Student: The site we are studying on this target mixes prolines and aliphatic side chains with arginines, acids and exposed strand backbone. A binder has to cover the greasy parts without leaving the polar ones unsatisfied. The target is a bacterial protein, annotated as a sugar fermentation stimulation protein C-terminal domain-containing protein, and the binder is a nanobody. Here are the two starting sequences.
Target: MDAELVPPLKAYGTRRAEVRYGEGSRADFLLSEPGLPDAWVEVKSVTLCRDDSLAEFPDSVTARGARHLAELGRMAAAGHRAMLIYCVQRTDCTDVTLARDIDPAYAAASDAARAQGLETIALGTHISPQGITVTGPLGQAS
Starting nanobody: QVQLVESGGGLVQVGGSLRLSCVVSGSVSYYATIGWYRQAPGKRREMVADIYGGDFTQYAGSVKGRFTISRDNAKKTSYLQMNNVKPEDTGVYYCRLPYGGLYWGQGTQVTVSS

Modelled complex:
Amino acid sequence: MDAELVPPLKAYGTRRAEVRYGEGSRADFLLSEPGLPDAWVEVKSVTLCRDDSLAEFPDSVTARGARHLAELGRMAAAGHRAMLIYCVQRTDCTDVTLARDIDPAYAAASDAARAQGLETIALGTHISPQGITVTGPLGQAS
Amino acid sequence: QVQLVESGGGLVQVGGSLRLSCVVSGSVSYYATIGWYRQAPGKRREMVADIYGGDFTQYAGSVKGRFTISRDNAKKTSYLQMNNVKPEDTGVYYCRLPYGGLYWGQGTQVTVSS
Repeated sequence: MDAELVPPLKAYGTRRAEVRYGEGSRADFLLSEPGLPDAWVEVKSVTLCRDDSLAEFPDSVTARGARHLAELGRMAAAGHRAMLIYCVQRTDCTDVTLARDIDPAYAAASDAARAQGLETIALGTHISPQGITVTGPLGQAS
Repeated sequence: QVQLVESGGGLVQVGGSLRLSCVVSGSVSYYATIGWYRQAPGKRREMVADIYGGDFTQYAGSVKGRFTISRDNAKKTSYLQMNNVKPEDTGVYYCRLPYGGLYWGQGTQVTVSS
């Protein structure tokens, strides 16, 4: 994901991919800019839609994902910026929610991380043979 | 120290409008996100709207098309314009700032009467 396509991240001039942190976790991106807190960014692809227009994450239990959220929450609590971007790879969804019935541990980890300051963004995307285009923000349901 | 103060809550009739304000004060050198959350009695606090740097906004599905979040960076203030309010919009509205941790305001009560 190109940070130029995510307006909240536009102010950052330096990007490092696949940065390790915590106890074996890896952020998709670490963004930095003089005068700003470092931003630790994870991107999740979202494809599950069981109910009309409501995209859901995850589509299966992910213990590593829950642990990763706990580490992101700790980065936020330490004064860094921590962000999780849900990229919905469907055009028929208007909202994103957590599949709490599929992975209650992930949902609980997400709630806890957000209580520590994790920021979450839901984005619509359109995928074609020419590439991936962000179509705009989606709603978030709890 | 960072403080958030909400104002503008009160009683509003179904279908009416109300504008909430959240003023950020204290030693804040930069904040990229400010949001509005609400809590009805017996329910969990839920996201209503977020505004990120620039004009990027996100809304809960239940308020899209009726509520508008905005900000005035010079005044360090966020606004939530609530139009066409419904009984289910009743609750305490909080502003939220993730900056060096998580800050909440004290909340402002909105009551929608029929």
How should I read what follows?

Tutor: Every structure here is a computed model, and each effect on binding comes from a computational interface score, not from an experiment. Residues are numbered sequentially along each chain, not by an antibody scheme. Each trial changes the best design so far, which I call the parent. In the starting model, the binder's second CDR lies along target residues such as Pro8, Ile121 and Gln140, while its third CDR covers the stretch from Arg114 to Glu119.

Student: The first trial combines Thr33Ser, Tyr59Arg and Gly100Glu. In the parent, Thr33 hydrogen-bonds to the target's Glu119, Tyr59 pairs backbone to backbone with the target's Gln140, and Gly100 only grazes the target's Gly79. What happens?

Tutor: The variant scores far below the parent, which stays. The model finds no placement it trusts, so there are no new contacts to read. Arg59 puts a charge where an aromatic ring was, which may hurt, but three mutations came together and the blame cannot be divided.

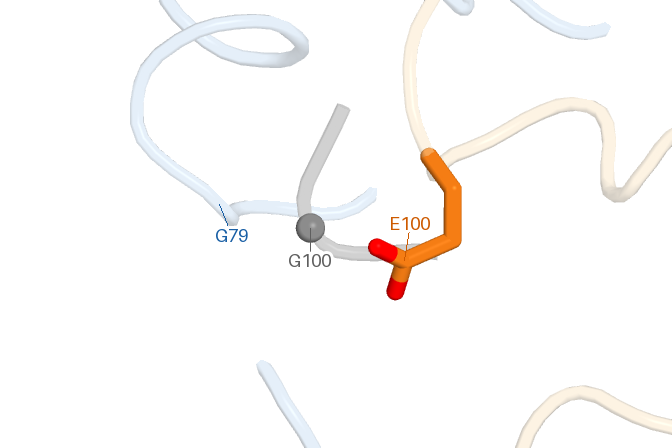
Gly100Glu near target residue Gly79, with the old side chain in gray, the new one in orange and the target in blue, laid onto the earlier design's pose. Here and below, any dashes link polar atoms that lie close in one sampled model; the text counts only contacts that most of the models share.

Student: Next come Ala32Asp, Tyr52Gln and Gln58Leu. Ala32 lies lightly against the target's Arg81. Tyr52 covers the target's Pro8 and Ile121 and hydrogen-bonds to the backbone of Thr120. The side chain of Gln58 hydrogen-bonds to the target's backbone at Thr120 and Ala122, and also rests on Ile121.

Tutor: Predicted binding is greatly reduced, and the parent is kept. No reliable pose emerges. A likely factor is that leucine's side chain cannot form the hydrogen bonds that Gln58 makes, though the other two mutations may matter as much.

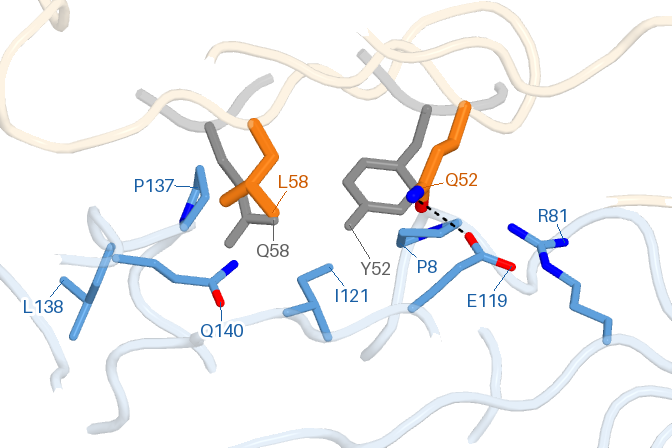
Tyr52Gln and Gln58Leu, with target residues Pro8, Arg81, Glu119, Ile121, Pro137, Leu138 and Gln140.

Student: The third trial has Thr33Arg, Tyr52Trp and Arg96Asp. Thr33 and Tyr52 have the roles we just described, and the side chain of Arg96 hydrogen-bonds to the target's backbone at Arg114 and Leu118. Could Arg33 pair with the target's Glu119?

Tutor: The charges would suit each other, yet the trio is predicted to bind far more weakly, and the parent stands. The model is too unsure of the complex to show whether that pair forms. Asp96 is shorter than arginine and opposite in charge, so it probably cannot take over arginine's hydrogen bonds.

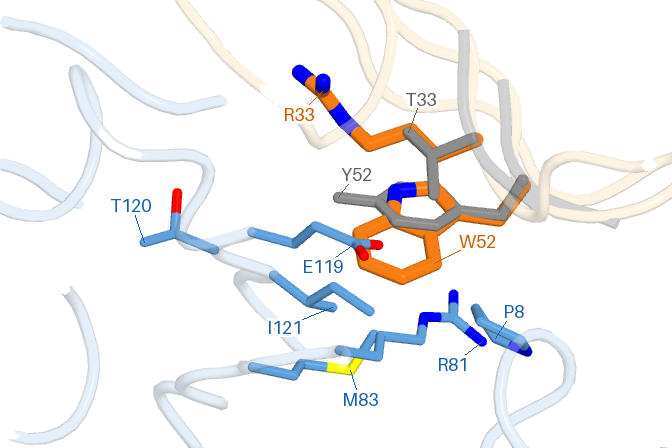
Tyr52Trp and Thr33Arg, laid onto the earlier design's pose, with target residues Pro8, Arg81, Met83, Glu119, Thr120 and Ile121.

Student: Now Thr33Asn, Phe56Leu and Leu102Tyr. Phe56 sits among the target's Pro7, Pro8, Leu123 and Pro137, while Leu102 lies on Ala115, Gln116 and Gly117. Thr33 still bonds to Glu119.

Tutor: This variant ranks far lower, so nothing is carried forward. Its binding mode is left unresolved. Leu56 is still greasy but lacks the flat ring that phenylalanine offers to prolines, which may be part of the cost. The trial cannot separate that from the other two mutations.

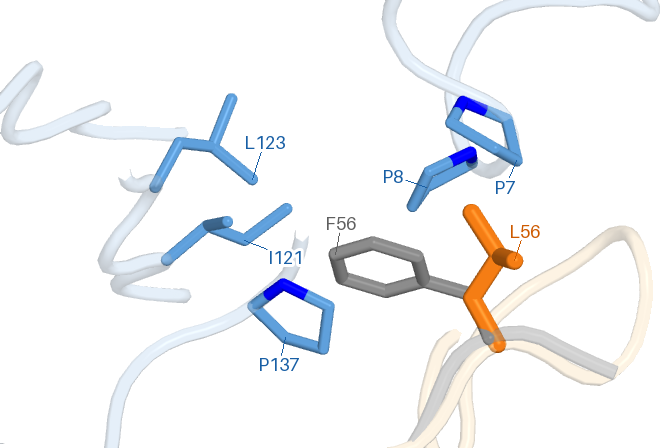
Phe56Leu, laid onto the earlier design's pose, with target residues Pro7, Pro8, Ile121, Leu123 and Pro137.

Student: Then a pair, Gln58Met and Arg96Tyr. Both old side chains hydrogen-bond to the target's backbone, Gln58 at Thr120 and Ala122, Arg96 at Arg114 and Leu118.

Tutor: The pair is predicted to destabilize the complex strongly, and the parent remains. Once more the model cannot settle on an arrangement. Methionine is about as long as glutamine but lacks its amide, so the loss of polar groups facing the backbone is a reasonable suspect.

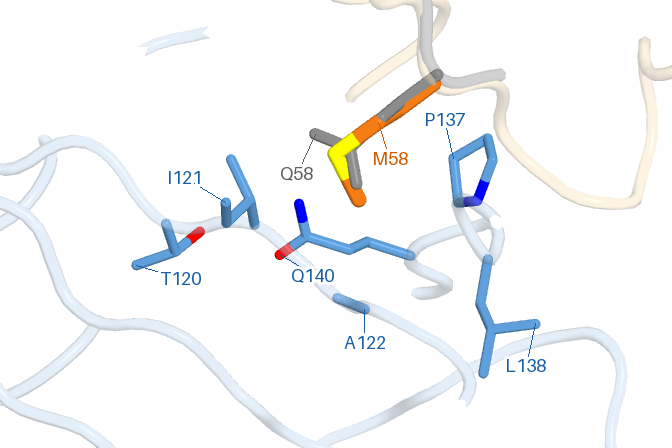
Gln58Met, with target residues Thr120, Ile121, Ala122, Pro137, Leu138 and Gln140.

Student: The sixth trial is Thr33Val, Tyr52His and Pro98Lys. Thr33 bonds to the target's Glu119, Tyr52 covers Pro8 and Ile121 and bonds to the backbone of Thr120, and Pro98 nestles against Gly117 and Glu119.

Tutor: It scores far below the parent, which is retained, and the predicted pose is not dependable. Valine resembles threonine in size but has no hydroxyl, so the bond to Glu119 cannot form through that side chain. How much this matters beside the other two mutations is unknown.

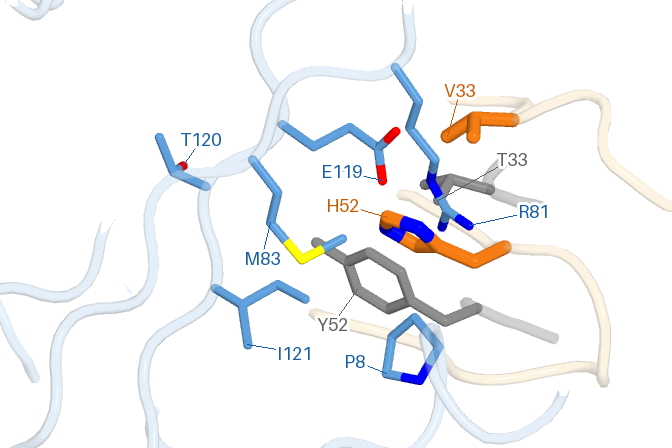
Tyr52His and Thr33Val, with target residues Pro8, Arg81, Met83, Glu119, Thr120 and Ile121.

Student: Pro98Lys appears again, now with Thr33Pro. The old contacts are the same: Thr33 with the target's Glu119, Pro98 with Gly117 and Glu119.

Tutor: Predicted binding is again much reduced, and the parent holds. The model gives no trustworthy position for either new residue. Lys98 replaces a compact nonpolar residue with a long charged one, which may fit poorly there, but position 33 changed in both trials, so neither isolates the lysine.

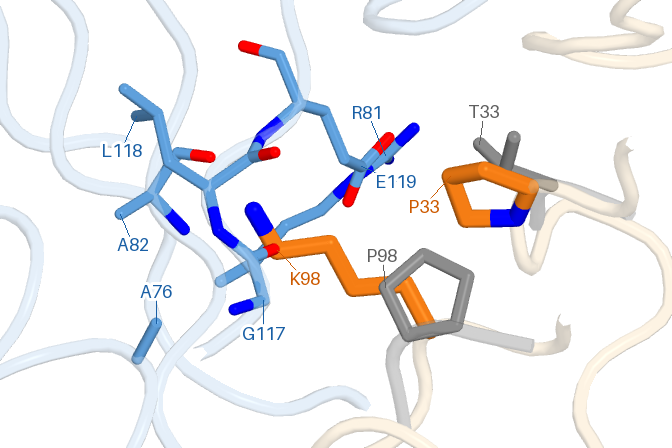
Pro98Lys and Thr33Pro, laid onto the earlier design's pose, with target residues Ala76, Arg81, Ala82, Gly117, Leu118 and Glu119.

Student: Trial eight pairs Gly53Pro with Gly100Arg. Gly53 has no lasting contact with the target, and Gly100 only brushes Gly79. Is there anything to gain or lose at such quiet positions?

Tutor: The double mutant ranks far higher and becomes the new parent. Pro53 lightly meets the target's Pro7, Pro8 and Arg81, and Arg100 lightly meets Pro37 and Gly79. Elsewhere, the binder's Gly61 now pairs backbone to backbone with Gln140, and Lys64 lies on Gly139. Contacts this modest do not fully explain so large a gain, and the two mutations share the credit.

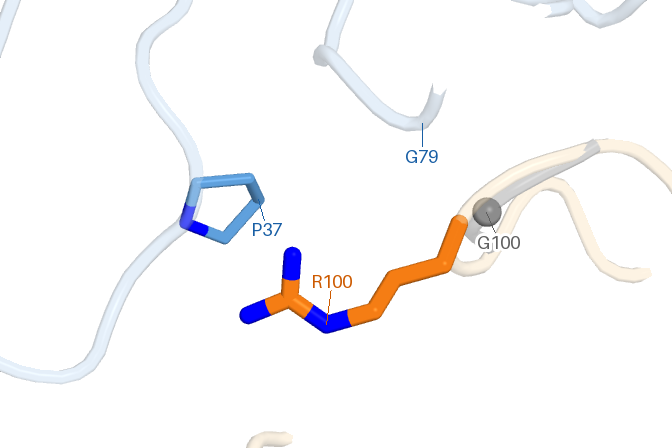
Gly100Arg, with target residues Pro37 and Gly79.

Student: On that parent, we try Tyr30Lys, Tyr52Phe and Arg96Gly. Tyr30 now covers the target's Leu36 and Pro37. Tyr52 and Arg96 keep their earlier contacts.

Tutor: The trio is predicted to bind far more weakly, so the parent is unchanged. This time the pose can be read. Lys30 and Gly96 hold no lasting contact, while Phe52 still covers Pro8 and Ile121 without the hydrogen bond. Lys64 also loses its salt bridge with the target's Asp95. Glycine has no side chain to replace arginine's hydrogen bonds, which probably contributes.

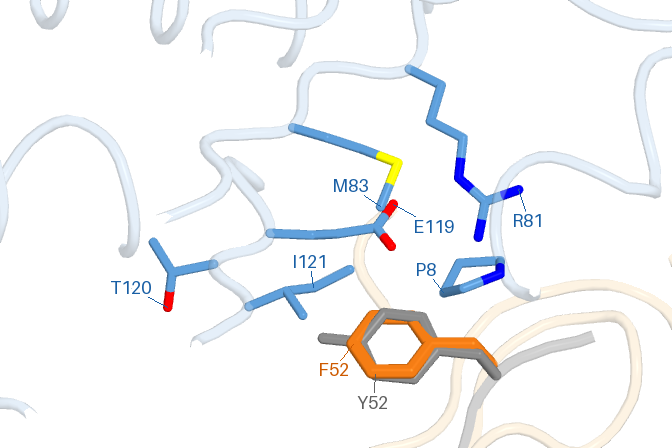
Tyr52Phe, with target residues Pro8, Arg81, Met83, Glu119, Thr120 and Ile121.

Student: Arg96Gly returns with Phe56Tyr and Gly101Leu. Phe56 sits among the target's Pro7, Pro8, Leu123 and Pro137, Arg96 bonds to the backbone of Arg114 and Leu118, and Gly101 lightly touches Ala76, Gly79 and Gln116.

Tutor: It falls far below the parent, which stays. The nanobody is modelled in a different pose: Tyr56 lies on the target's Lys10 and Ala11, Leu101 on Arg114, and Gly96 has no steady partner. Tyrosine's added hydroxyl may suit the old greasy pocket poorly, but the shift could come from any of the three.

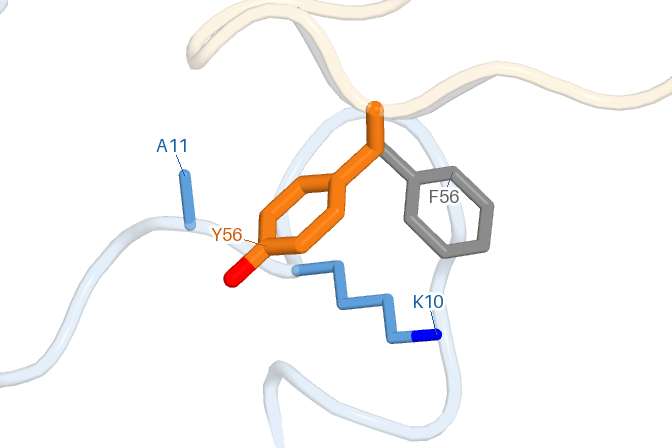
Phe56Tyr, with the old binder laid onto the new pose and target residues Lys10 and Ala11.

Student: Now Tyr30Ser, Tyr52Phe and Pro53Asp. Tyr30 covers the target's Leu36 and Pro37. Tyr52 covers Pro8 and Ile121 and bonds to the backbone of Thr120. Pro53 touches Pro7, Pro8 and Arg81 lightly.

Tutor: Predicted binding is improved, by a clear margin though not a huge one, and this becomes the parent. Ser30 makes no lasting contact. Phe52 gives up the hydrogen bond but reaches the target's Met83 as well as Pro8 and Ile121, and Asp53 lightly touches Pro7, Pro8 and Ala11. The binder's Arg44 also forms a salt bridge with Asp111. A purely nonpolar ring probably suits those greasy neighbours, though no single mutation earns the credit.

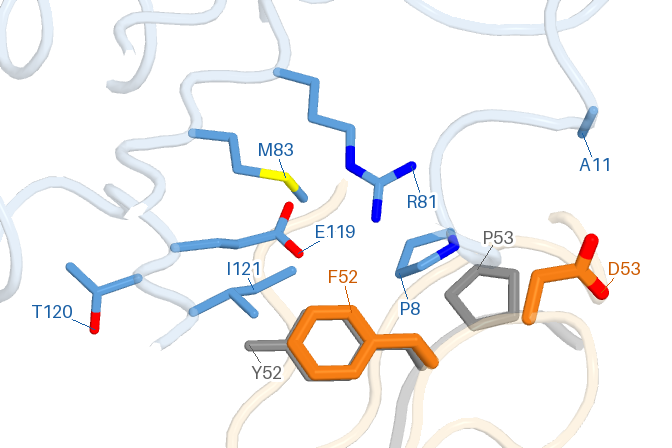
Tyr52Phe and Pro53Asp, with target residues Pro8, Ala11, Arg81, Met83, Glu119, Thr120 and Ile121.

Student: Next are Tyr99Phe and Arg100Tyr. In the parent, both old residues lie against the target's Pro37.

Tutor: The pair is predicted to destabilize the complex badly, and the parent is kept. The model cannot place the variant with confidence. The old contacts do not explain the size of the drop, since aromatic rings can also cover a proline.

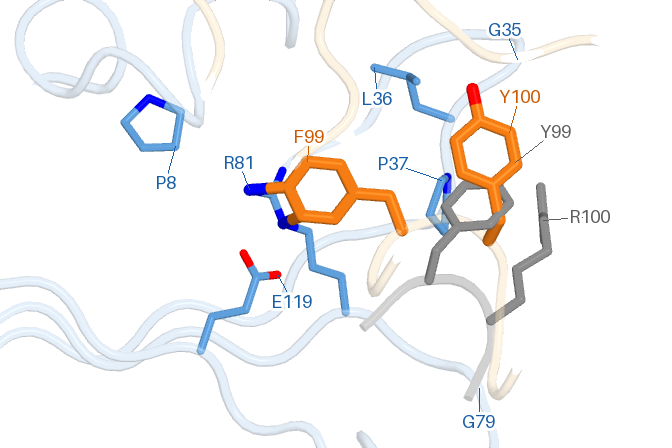
Tyr99Phe and Arg100Tyr, with target residues Pro8, Gly35, Leu36, Pro37, Gly79, Arg81 and Glu119.

Student: Arg100Tyr comes back with Gln58Asn and Leu102Pro. Gln58 bonds to the target's backbone at Thr120 and Ala122 and to Gln140. Arg100 rests on Pro37, and Leu102 on Ala115, Gln116 and Gly117.

Tutor: This one ranks far lower, leaving the parent in place, and its modelled position is too uncertain to interpret. Asparagine carries the same amide as glutamine on a shorter side chain, so it may fall short of those partners. The other two mutations could weigh just as much.

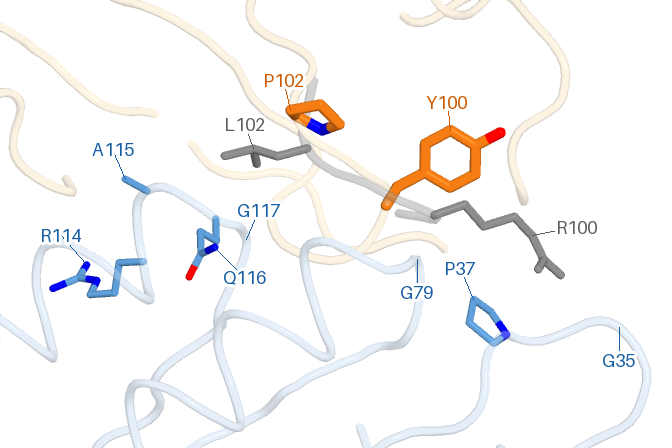
Arg100Tyr and Leu102Pro, laid onto the earlier design's pose, with target residues Gly35, Pro37, Gly79, Arg114, Ala115, Gln116 and Gly117.

Student: Two residues at the edge of the contact follow: Ser29Gly and Asp50His. Ser29 just meets the target's Leu36, and Asp50 just meets Thr120.

Tutor: Even so, the variant scores far below the parent, which survives. No firm pose comes out. Such slight contacts do not account for a drop this large, and I would leave the cause open.

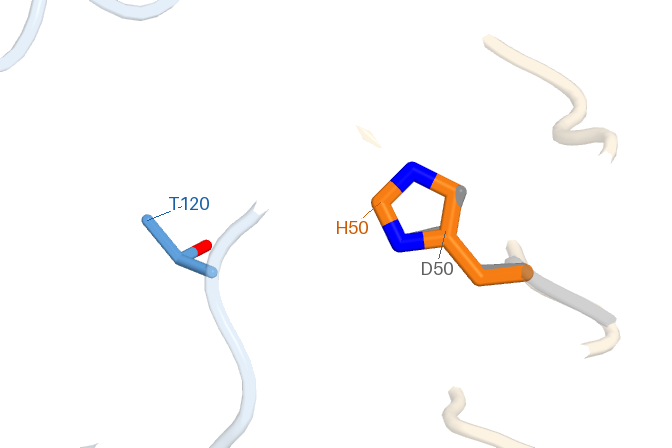
Asp50His, laid onto the earlier design's pose, with target residue Thr120.

Student: Then Phe52Met, Thr57Phe and Pro98Leu. Phe52 covers the target's Pro8, Met83 and Ile121, Thr57 lightly touches Pro137, and Pro98 lies on Gly117 and Glu119. All the replacements are nonpolar.

Tutor: They are predicted to bind more weakly, a plain loss but not a collapse, and the parent stays. Met52 keeps Pro8 and Ile121 but trades Met83 for Glu119. Phe57 and Leu98 touch what their predecessors touched. Asp53 gains a salt bridge with the target's Arg81, yet Thr33, Tyr37 and Gln58 each lose a hydrogen bond. Those lost bonds may outweigh the gain.

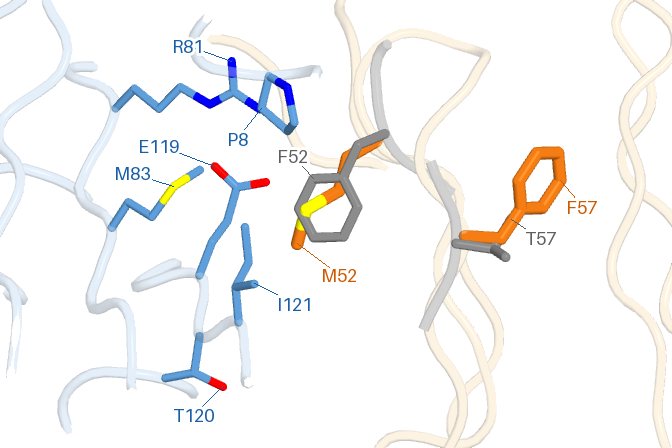
Phe52Met and Thr57Phe, with target residues Pro8, Arg81, Met83, Glu119, Thr120 and Ile121.

Student: The next trial joins Phe52Leu, Asp53Tyr and Tyr59Phe. Phe52 covers the target's Pro8, Met83 and Ile121, Asp53 lightly touches Pro7, Pro8 and Ala11, and Tyr59 pairs through its backbone with Gln140.

Tutor: The trio is predicted to stabilize the complex, again by a clear but moderate step, and it becomes the parent. Leu52 keeps Pro8 and Ile121, Tyr53 now lies firmly on Pro8 and Ala11, and Phe59 keeps its backbone pairing. Arg100 gains a hydrogen bond to the backbone of Gly35, while Gln58 loses its bond at Ala122. Tyr53's larger aromatic surface is a plausible source of the gain, but it was not tested alone.

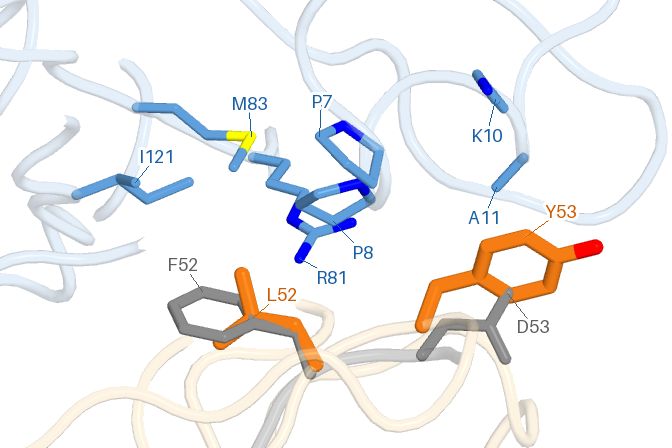
Phe52Leu and Asp53Tyr, with target residues Pro7, Pro8, Lys10, Ala11, Arg81, Met83 and Ile121.

Student: Now two conservative changes, Tyr31Phe and Leu102Ile. Tyr31 covers the target's Ala11 and Leu36, and Leu102 lies on Gln116 and Gly117.

Tutor: Predicted binding is far worse, and the parent is retained. Phe31 has no steady contact, Ile102 only skims Pro37, Gly79, His80 and Arg81, and Arg100 loses its bond to Gly35. Leucine and isoleucine differ mainly in where they branch, so shape may matter at position 102, but the contacts do not show which mutation caused the shift.

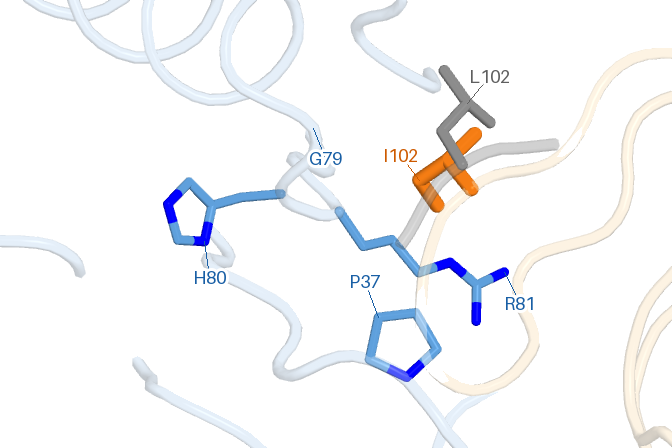
Leu102Ile, with the old binder laid onto the new pose and target residues Pro37, Gly79, His80 and Arg81.

Student: So which design finishes on top?

Tutor: The one carrying Tyr30Ser, Tyr52Leu, Gly53Tyr, Tyr59Phe and Gly100Arg relative to the start. It ranks far higher than the starting nanobody, and its interface is modelled with confidence. Whether it really binds is unknown.
Final nanobody: QVQLVESGGGLVQVGGSLRLSCVVSGSVSSYATIGWYRQAPGKRREMVADILYGDFTQFAGSVKGRFTISRDNAKKTSYLQMNNVKPEDTGVYYCRLPYRGLYWGQGTQVTVSS

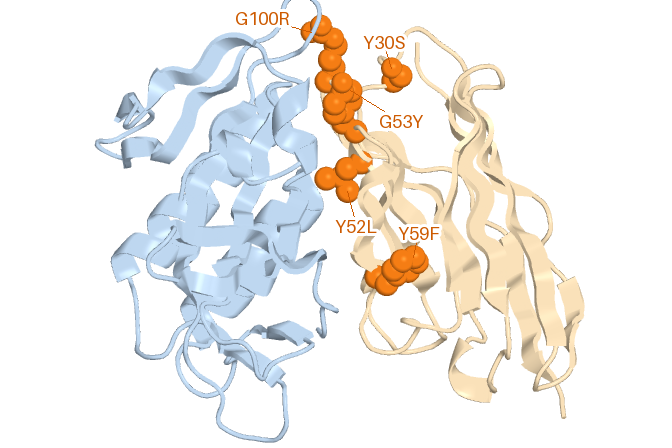
The whole final complex, with the target in pale blue, the binder in pale orange and the side chains that differ from the start as orange spheres.

Student: What does this target want from a binder?

Tutor: The predictions favor a greasy second CDR against the target's Pro8 and Ile121. Position 52 does best with leucine or phenylalanine; glutamine, histidine, tryptophan and methionine all appeared in losing sets. Tyrosine at 53 adds cover over Pro8 and Ala11, and phenylalanine at 56 fills the pocket lined by prolines and Leu123.

Polar partners matter too. The predictions favor keeping Gln58 and Arg96, whose side chains bond to the target's backbone, since every replacement tried at either came in a losing set. Thr33, facing Arg81 and Glu119, has the same record, as does the compact Pro98 on Gly117 and Glu119. Lys64 pairs with Asp95. Position 59 accepts tyrosine or phenylalanine, with its backbone holding Gln140.

In the third CDR, arginine at 100 beside Pro37 and Gly35 is favored over the glycine, glutamate and tyrosine tried, and leucine at 102 over tyrosine, proline and isoleucine. What to avoid, then, is trading away those backbone-bonding side chains, or putting charge on the greasy patches. Keep some doubt throughout: every trial changed at least two residues, so these are patterns across sets, not verdicts on single mutations.